Target: DUF721 domain-containing protein from Burkholderiales.

Target sequence: MTPDALRIEEAISRSTPLARLQHLLKESQARLAVVRSVVPPALGPHLKPGPIDEAGWTLLVANAAVGAKVRQLLPRLEDALRARGMQVTAIRIRVQ

Starting nanobody, numbered sequentially along the chain: QVQLVETGGGLVQPGGSLRLSCTASGFTINDVLMHWVRQAPGKGLEWLSGILIYMGMIFYADSVKGRFTISRDNAKNTLYLQMNSLQPDDTAVYFCAKDDIIFGRFVNHYWGQGTQVTVSS

The predicted pose of the binder on its target:
């Protein structure tokens, strides 16, 4: 079975909910890029972008040890995001 | 090797229900955007529902909202579509599809062979 990416892409592109998801994913990824510029480089690969909602932005982490290290850095992460105009109500750390 | 296999299609009367299944292999459904789309006779593809499991997000097209429910069983790597209150214009081949997400973009679209749903008296 051969994928038909163009036909699926057309159906997806007509979807308002998926367009909103793409926008959310781009924004979450932009925030993650800022976080990666602040944290030790070894930590970067263990982070994933999570959802943005009224309560804040979720930063997904690979395990509890990474989560603990990121939590120690939260004030610096919040400052870095704010400095770039990326207002966040809170950064929530969630282990995957 | 990526594979998506849809099952559960068939003939139902108007007002009836069906549950479709889509079993995935070659990747974990938790990590990608999963969709249901359909194609009615002589028409283009229509996106129906999507789920991004690891972010806890579910989406529906307005045309099926309230009637169709997407769900999954991660242990079986299987996606479901529960379809209720079916009408003749729901007659279509239903496809399961996936997209990878790379830097906020949907890439590597892949879809299964489809399963026929026919709603008729």
């Amino acid at each position: 079975m051969t994928p038909d990416a163009l036909r699926i892409e057309e159906a997806i592109s007509r979807s308002t909910p998926l367009a909103r998801l793409q926008h959310l994913l781009k924004e979450s990824q932009a925030r993650l890029a800022v976080v990666r510029s602040v944290v030790p480089p070894a930590l970067g690969p263990h982070l994933k972008p999570g959802p943005i909602d009224e309560a804040g932005w979720t930063l997904l982490v690979a395990n509890a040890a990474v989560g603990a290290k990121v939590r120690q850095l939260l004030p610096r992460l919040e400052d870095a995001l704010r400095a770039r105009g990326m207002q966040v109500t809170a950064i929530r750390i969630r282990v995957q | 090797q990526v594979q998506l296999v849809e099952t559960g299609g068939g003939l139902v009367q108007p007002g009836g229900s069906l549950r479709l299944s889509c079993t995935a292999s070659g990747f974990t459904i938790n990590d990608v955007l999963m969709h249901w789309v359909r194609q009615a006779p002589g028409k283009g593809l229509e996106w129906l529902s999507g789920i991004l499991i690891y972010m806890g997000m579910i989406f529906y097209a307005d045309s099926v909202k309230g009637r169709f429910t997407i769900s999954r069983d991660n242990a079986k790597n299987t996606l479901y579509l529960q379809m209720n209150s079916l009408q003749p214009d729901d007659t279509a081949v239903y496809f399961c599809a996936k997209d990878d997400i790379i830097f906020g973009r949907f890439v590597n679209h892949y879809w299964g062979q489809g399963t026929q749903v026919t709603v008729s008296s």

All structures and binding outcomes here were computed, not measured.

Round 1 tested Tyr54Val + Tyr110Phe, and predicted binding went down sharply from that of the starting design. The binder's Tyr54, in CDR2, had rested against the target's Leu60 and made a backbone hydrogen bond to its Arg94, while Tyr110, in CDR3, had no consistent contact with the target. The variant could not be placed on the target reliably, so there were no new contacts to read. Loss of the ring at position 54 seemed the likelier cause, but the mutations were not tested separately. Neither was kept.

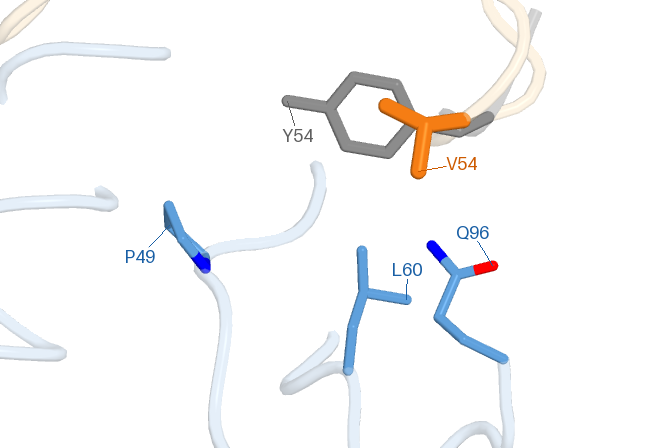
Tyr54Val, with the binder's old side chain in gray, the new one in orange, and the target's Pro49, Leu60 and Gln96 in blue. Dashes in these pictures mark polar contacts in a single prediction; some don't hold up in repeat predictions, and the text doesn't count them.

In round 2, the predicted affinity conferred by Leu33Lys trailed far behind that of the starting design. The binder's Leu33, in CDR1, had made a hydrophobic contact with Leu21 on a target helix. With lysine there, no dependable binding mode emerged, plausibly because burying a charge against leucine is costly. Leu33 stayed.

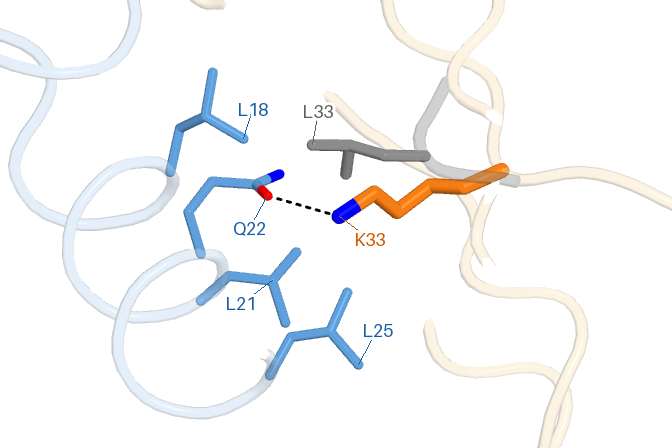
Leu33Lys beside the target's Leu18, Leu21, Gln22 and Leu25.

Carrying Phe106Thr in round 3, the binder was severely impaired in modelled binding relative to the starting design. Its Phe106, in CDR3, had lain against the target's Ile12, Leu21 and Gln22, whereas the threonine variant found no convincing position on the target. A small, polar side chain probably could not cover this largely hydrophobic surface. The mutation was dropped.

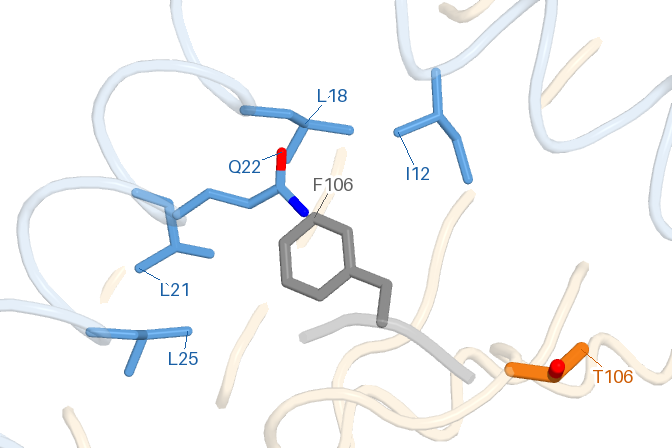
Phe106Thr laid onto the earlier design's pose, with the target's Ile12, Leu18, Leu21, Gln22 and Leu25.

In round 4, the effect of Phe106Ile on predicted binding was favorable. Where phenylalanine had met the target's Ile12, Leu21 and Gln22, isoleucine sat against Gln22 and Leu25 and formed a backbone hydrogen bond to Gln22. The binder's framework residue Gln113 also gained a hydrogen bond to the target's Thr2. Isoleucine branches near the backbone just as threonine does, so their opposite outcomes suggested that hydrophobic bulk mattered more than branching alone. This variant became the best design so far.

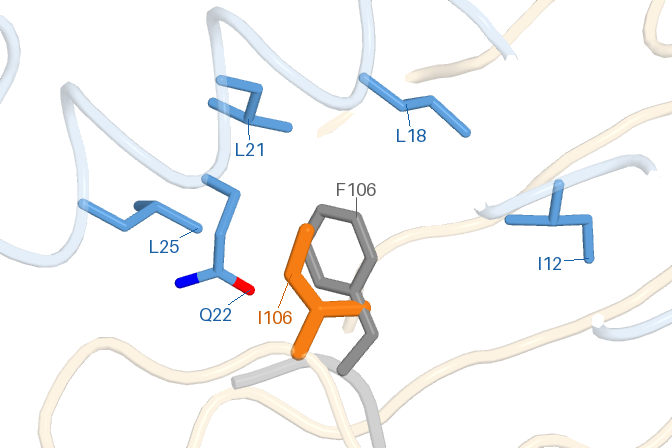
Phe106Ile among the target's Ile12, Leu18, Leu21, Gln22 and Leu25.

Introduced into this binder in round 5, Met57Leu + Arg105Leu was an improvement for computed binding. In CDR2, Met57 had leaned on the target's Leu21 and Leu24, and Leu57 only grazed those residues and Pro51. In CDR3, Arg105 had scarcely reached the target's Gln22, while Leu105 settled against its Lys26. The hydrogen bond from the binder's Gln113 to Thr2 disappeared. Better packing and the removal of a positive charge near Lys26 could explain the gain, although neither mutation could be credited alone. Both were carried forward.

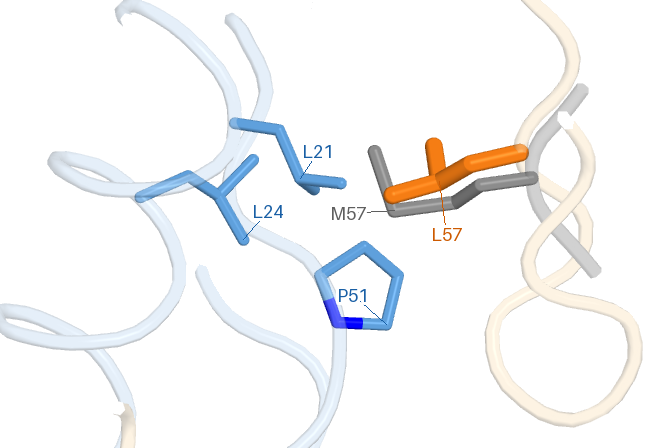
Met57Leu near the target's Leu21, Leu24 and Pro51.

According to the prediction in round 6, Leu33Tyr made the binder much worse at holding the target than the best design so far. Tyrosine kept the contact with the target's Leu21 and added Leu18, and the binder's Ile106 now reached Leu21 too. However, the binder's His35 and Trp47 both lost their hold on Leu18. The larger ring may have won its contact by crowding out its neighbors. Leu33 was again retained.

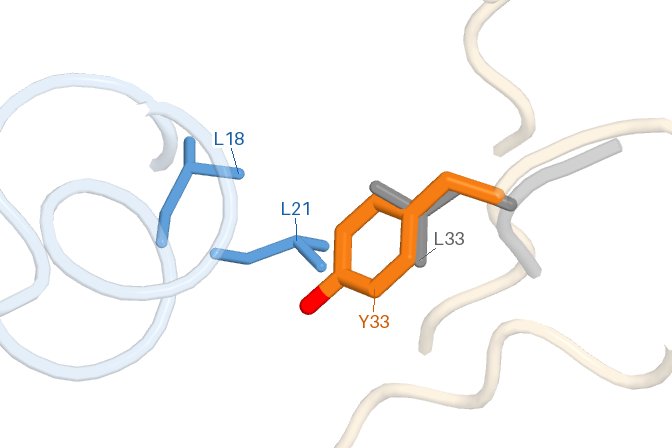
Leu33Tyr with the target's Leu18 and Leu21.

Round 7 tested His35Asn + Phe103Leu, and predicted binding stayed about where it was. The binder's His35, in CDR1, had fitted against the target's Ile12 and Leu18, which the smaller asparagine only brushed. At CDR3 position 103, phenylalanine and leucine alike made only glancing contact with the target's Gln29. The looser fit at position 35 apparently cost little, unless the other mutation offset it. The pair was not adopted.

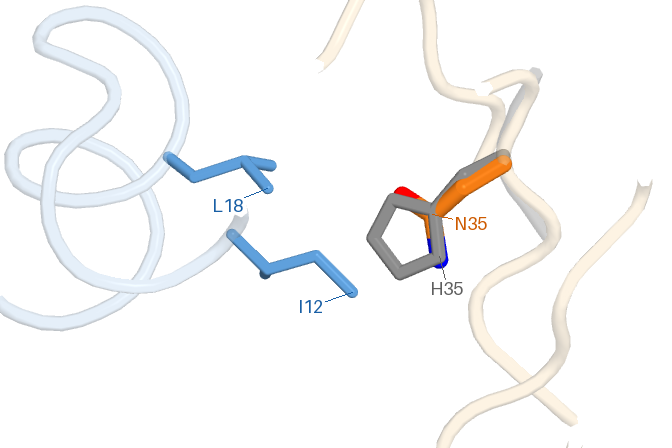
His35Asn next to the target's Ile12 and Leu18.

In round 8, the modelled affinity conferred by Leu52Met fell far short of that of the best design so far. The binder's Leu52, in CDR2, had been only lightly in touch with the target's Leu21 and Leu25, and methionine made firmer contact with Leu25. These contacts did not explain the large loss. Leu52 stayed.

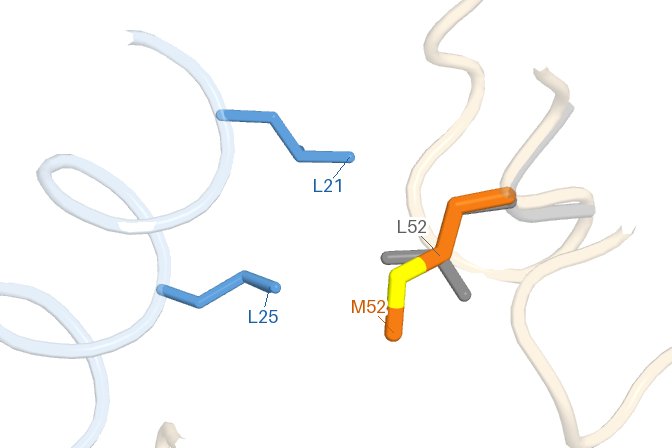
Leu52Met alongside the target's Leu21 and Leu25.

Carrying Phe103Lys + Ile106Ser in round 9, the binder was greatly impaired in predicted binding relative to the best design so far. Its Phe103 had merely skimmed the target's Gln29, but Ile106 had engaged Gln22 and Leu25, with a backbone hydrogen bond to Gln22. No trustworthy complex was obtained for the variant. The resemblance to Phe106Thr pointed to the small polar residue at position 106, though the lysine might have contributed. Both mutations were discarded.

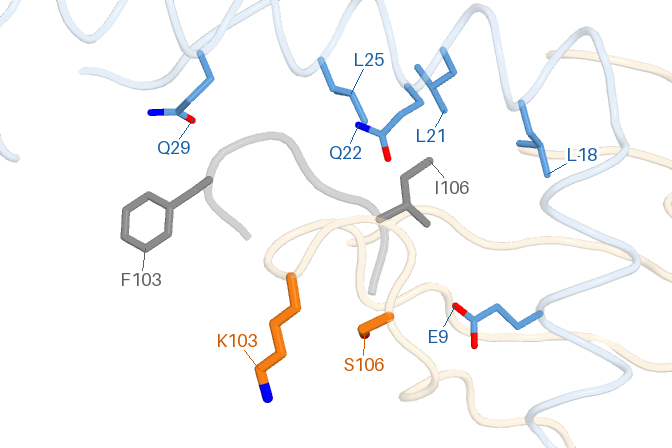
Phe103Lys + Ile106Ser laid onto the earlier design's pose, with the target's Glu9, Leu18, Leu21, Gln22, Leu25 and Gln29.

In round 10, the effect of Met55Ile on computed binding was strongly detrimental. The binder's Met55, in CDR2, had spanned Leu25 on a target helix and Gly50 and Pro51 on a target strand. Isoleucine kept Pro51 and made a backbone hydrogen bond to the target's Arg94, but lost Leu25 and Gly50. The shorter, branched side chain seemed unable to bridge helix and strand. Met55 was retained.

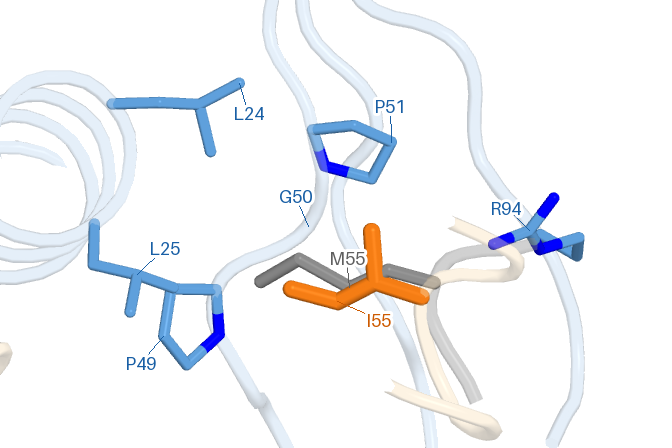
Met55Ile amid the target's Leu24, Leu25, Pro49, Gly50, Pro51 and Arg94.

Introduced in round 11, Tyr54Trp + Phe103Thr was a setback for predicted binding. The binder's Tyr54 had rested on the target's Leu60, and tryptophan spread over Lys48 and Pro49 as well. Thr103 remained as marginal to the target's Gln29 as phenylalanine had been, while the binder's Met55 picked up the target's Leu24. The wider contacts did not account for the decline, which could not be assigned to either mutation. Neither was kept.

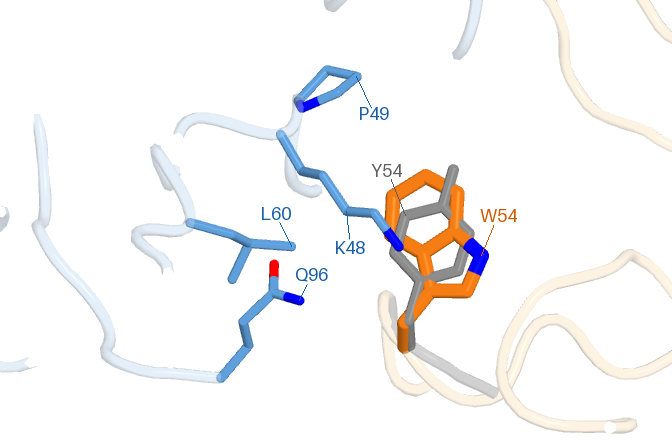
Tyr54Trp with the target's Lys48, Pro49, Leu60 and Gln96.

According to the prediction in round 12, Met55Tyr + Leu57Met made the binder worse at holding the target. Tyr55 preserved methionine's contacts with the target's Leu25, Gly50 and Pro51, added Pro49, and hydrogen-bonded to the backbone of Gly50. Leu57 had grazed the target's Leu21, Leu24 and Pro51, and the restored methionine grazed only Leu21. A rigid ring might have fitted position 55 less comfortably, or reversing the earlier mutation at 57 might have carried the cost. The best design so far was unchanged.

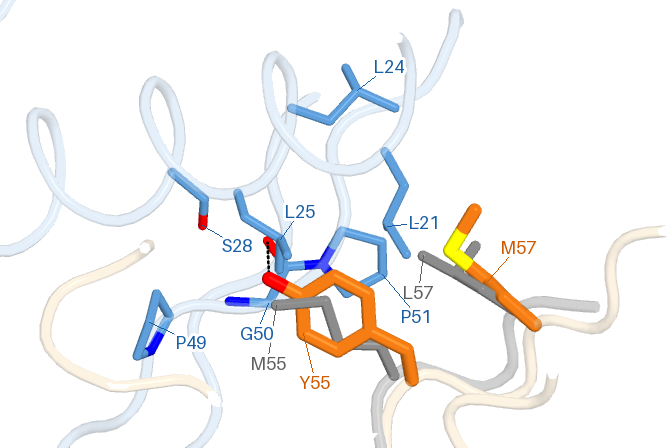
Met55Tyr + Leu57Met near the target's Leu21, Leu24, Leu25, Ser28, Pro49, Gly50 and Pro51.

Round 13 tested Asp99Ser, and predicted binding went up. At this CDR3 position, both aspartate and serine lay just within reach of the target's Ile12. The gains appeared elsewhere: the binder's Gln39 formed a hydrogen bond to the target's Arg7, its Phe95 met Thr2, and its Ile106 extended to Leu21. Replacing a charged group with a smaller, neutral one beside a hydrophobic residue may have let the whole binder seat more closely. Ser99 joined the best design so far.

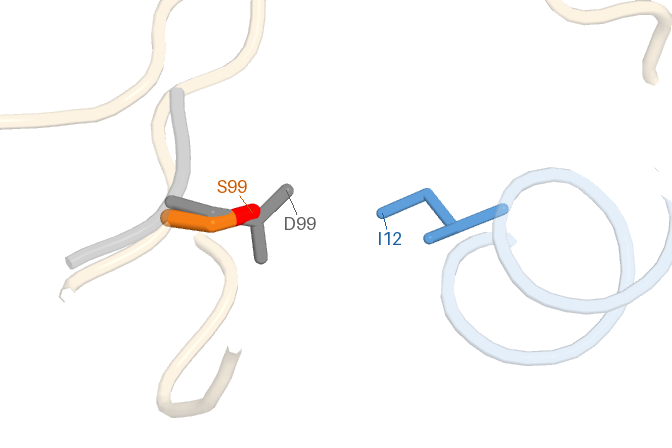
Asp99Ser beside the target's Ile12.

In round 14, the expected affinity conferred by His35Trp + Gly104Arg lagged far behind that of the best design so far. His35 had contacted the target's Ile12 and Leu18, whereas tryptophan contacted Ile8 and Ile12. In CDR3, Gly104 had made a backbone hydrogen bond to the target's Gln22, and arginine instead lay against Lys26. The binder's Leu105 lost Lys26, its Ile106 lost the hydrogen bond to Gln22, and its Tyr54 lost Lys48, although its Trp111 gained Thr2. This suggested that the CDR3 loop had been disturbed, but either bulky substitution could have been responsible. Both were dropped.

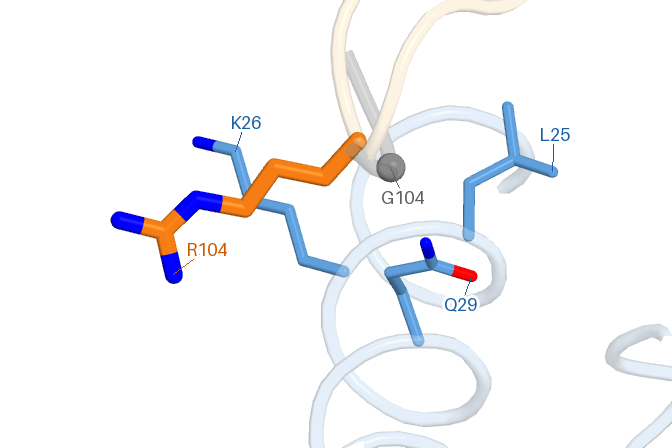
Gly104Arg with the target's Leu25, Lys26 and Gln29.

Carrying Met55Leu in round 15, the binder was impaired in modelled binding compared with the best design so far. Leucine held on to the target's Gly50 but not to Leu25 or Pro51. The binder's Tyr54 also parted from the target's Lys48, and its Phe95 and Gln113 from Thr2. As with isoleucine, hydrophobic character without methionine's reach appeared insufficient. Met55 stayed.

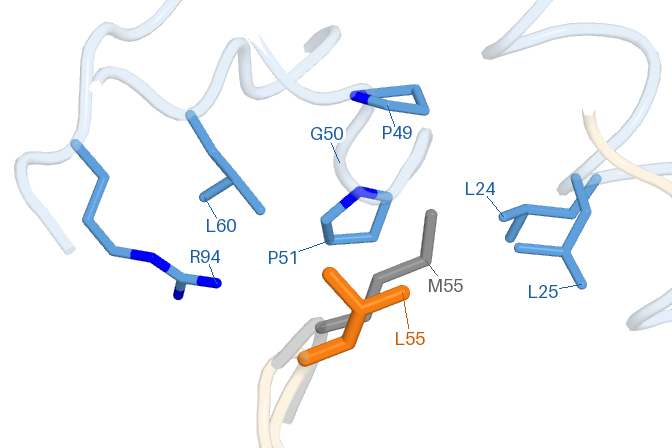
Met55Leu among the target's Leu24, Leu25, Pro49, Gly50, Pro51, Leu60 and Arg94.

In round 16, the effect of Gly56Glu + Ser99Asn on predicted binding was detrimental. Gly56, in CDR2, had had no stable partner, and glutamate formed a salt bridge with the target's Arg94. Asn99, like serine, only brushed the target's Ile12. Meanwhile, the binder's Gln39 lost its hydrogen bond to Arg7, and its His109 lost both a hydrogen bond to Glu9 and contact with Ile12. The Gln39 bond had arrived with Ser99, which hinted that small size mattered at that position, though losing glycine's flexibility could also have hurt. The pair was not kept.

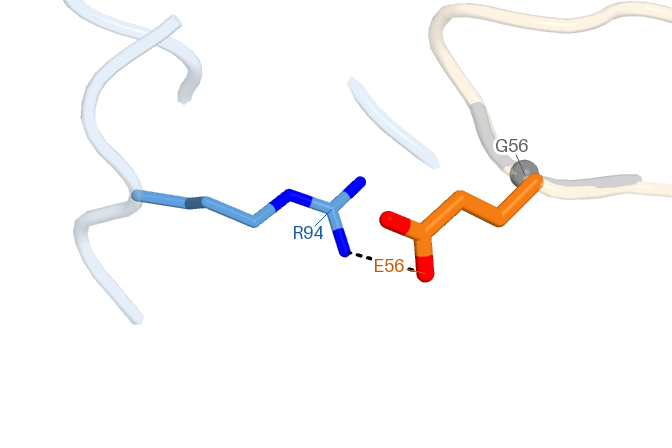
Gly56Glu and the target's Arg94.

Introduced in round 17, Ile106Val was a setback for computed binding. Valine preserved the packing and backbone hydrogen bond with the target's Gln22 but gave up Leu21 and Leu25. Farther away, the binder's Gln39 lost its bond to the target's Arg7, and its Phe95 and Gln113 lost Thr2. Isoleucine's extra carbon seemed necessary to reach the target's leucines, and Ile106 was retained.

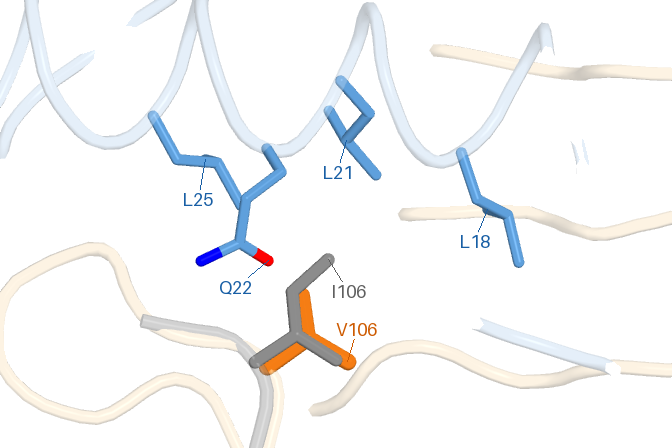
Ile106Val near the target's Leu18, Leu21, Gln22 and Leu25.

According to the prediction in round 18, Leu105Glu made the binder neither clearly better nor worse at holding the target. Leucine had lain against the target's Lys26, and glutamate formed a salt bridge with it instead, while the binder's Gln113 lost contact with Thr2. Lysine offers both a hydrocarbon stem and a charged tip, and the two ways of engaging it appeared roughly equivalent. Leu105 stayed.

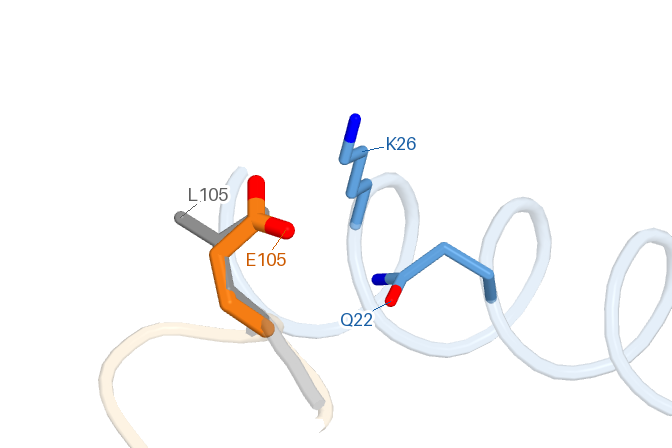
Leu105Glu with the target's Gln22 and Lys26.

The best design overall was that of round 13, carrying Met57Leu + Asp99Ser + Arg105Leu + Phe106Ile. Its predicted binding was far better than that of the starting design, and its interface was modelled with moderate confidence.

Final sequence: QVQLVETGGGLVQPGGSLRLSCTASGFTINDVLMHWVRQAPGKGLEWLSGILIYMGLIFYADSVKGRFTISRDNAKNTLYLQMNSLQPDDTAVYFCAKSDIIFGLIVNHYWGQGTQVTVSS

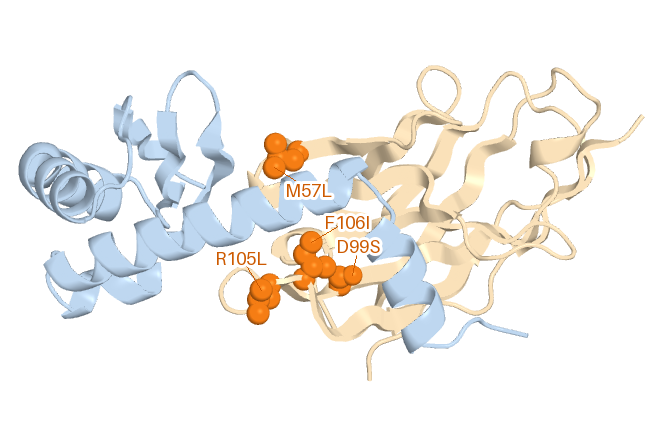
The whole final complex, with the target in pale blue, the binder in pale orange, and the side chains that differ from the start as orange spheres.

Overall, the predictions favored a binder that covered the target's hydrophobic helical surface, notably Ile8, Ile12, Leu18, Leu21 and Leu25, with closely fitting side chains. In the binder, that meant isoleucine at 106, leucine at 33 and 52, and a long, flexible methionine at 55 to span helix and strand. They also favored a small, neutral serine at 99, and accepted either leucine or glutamate at 105, opposite the target's Lys26. Support for the binder's Tyr54, Gly56, Leu57 and Gly104 came only from paired mutations, as did the sign that asparagine could stand in for His35. Its Phe59, Ile101 and His109 and the framework residues Gln39, Leu45, Trp47, Phe95, Trp111 and Gln113 completed the modelled interface but were never varied.

The predictions disfavored lysine or a bulky ring at 33, methionine at 52, branched side chains at 55, and short or polar ones at 106. They gave no reason to pursue added contacts for their own sake, since variants with a broader ring, an extra hydrogen bond or a new salt bridge often fared worse, in several cases while existing contacts slipped away.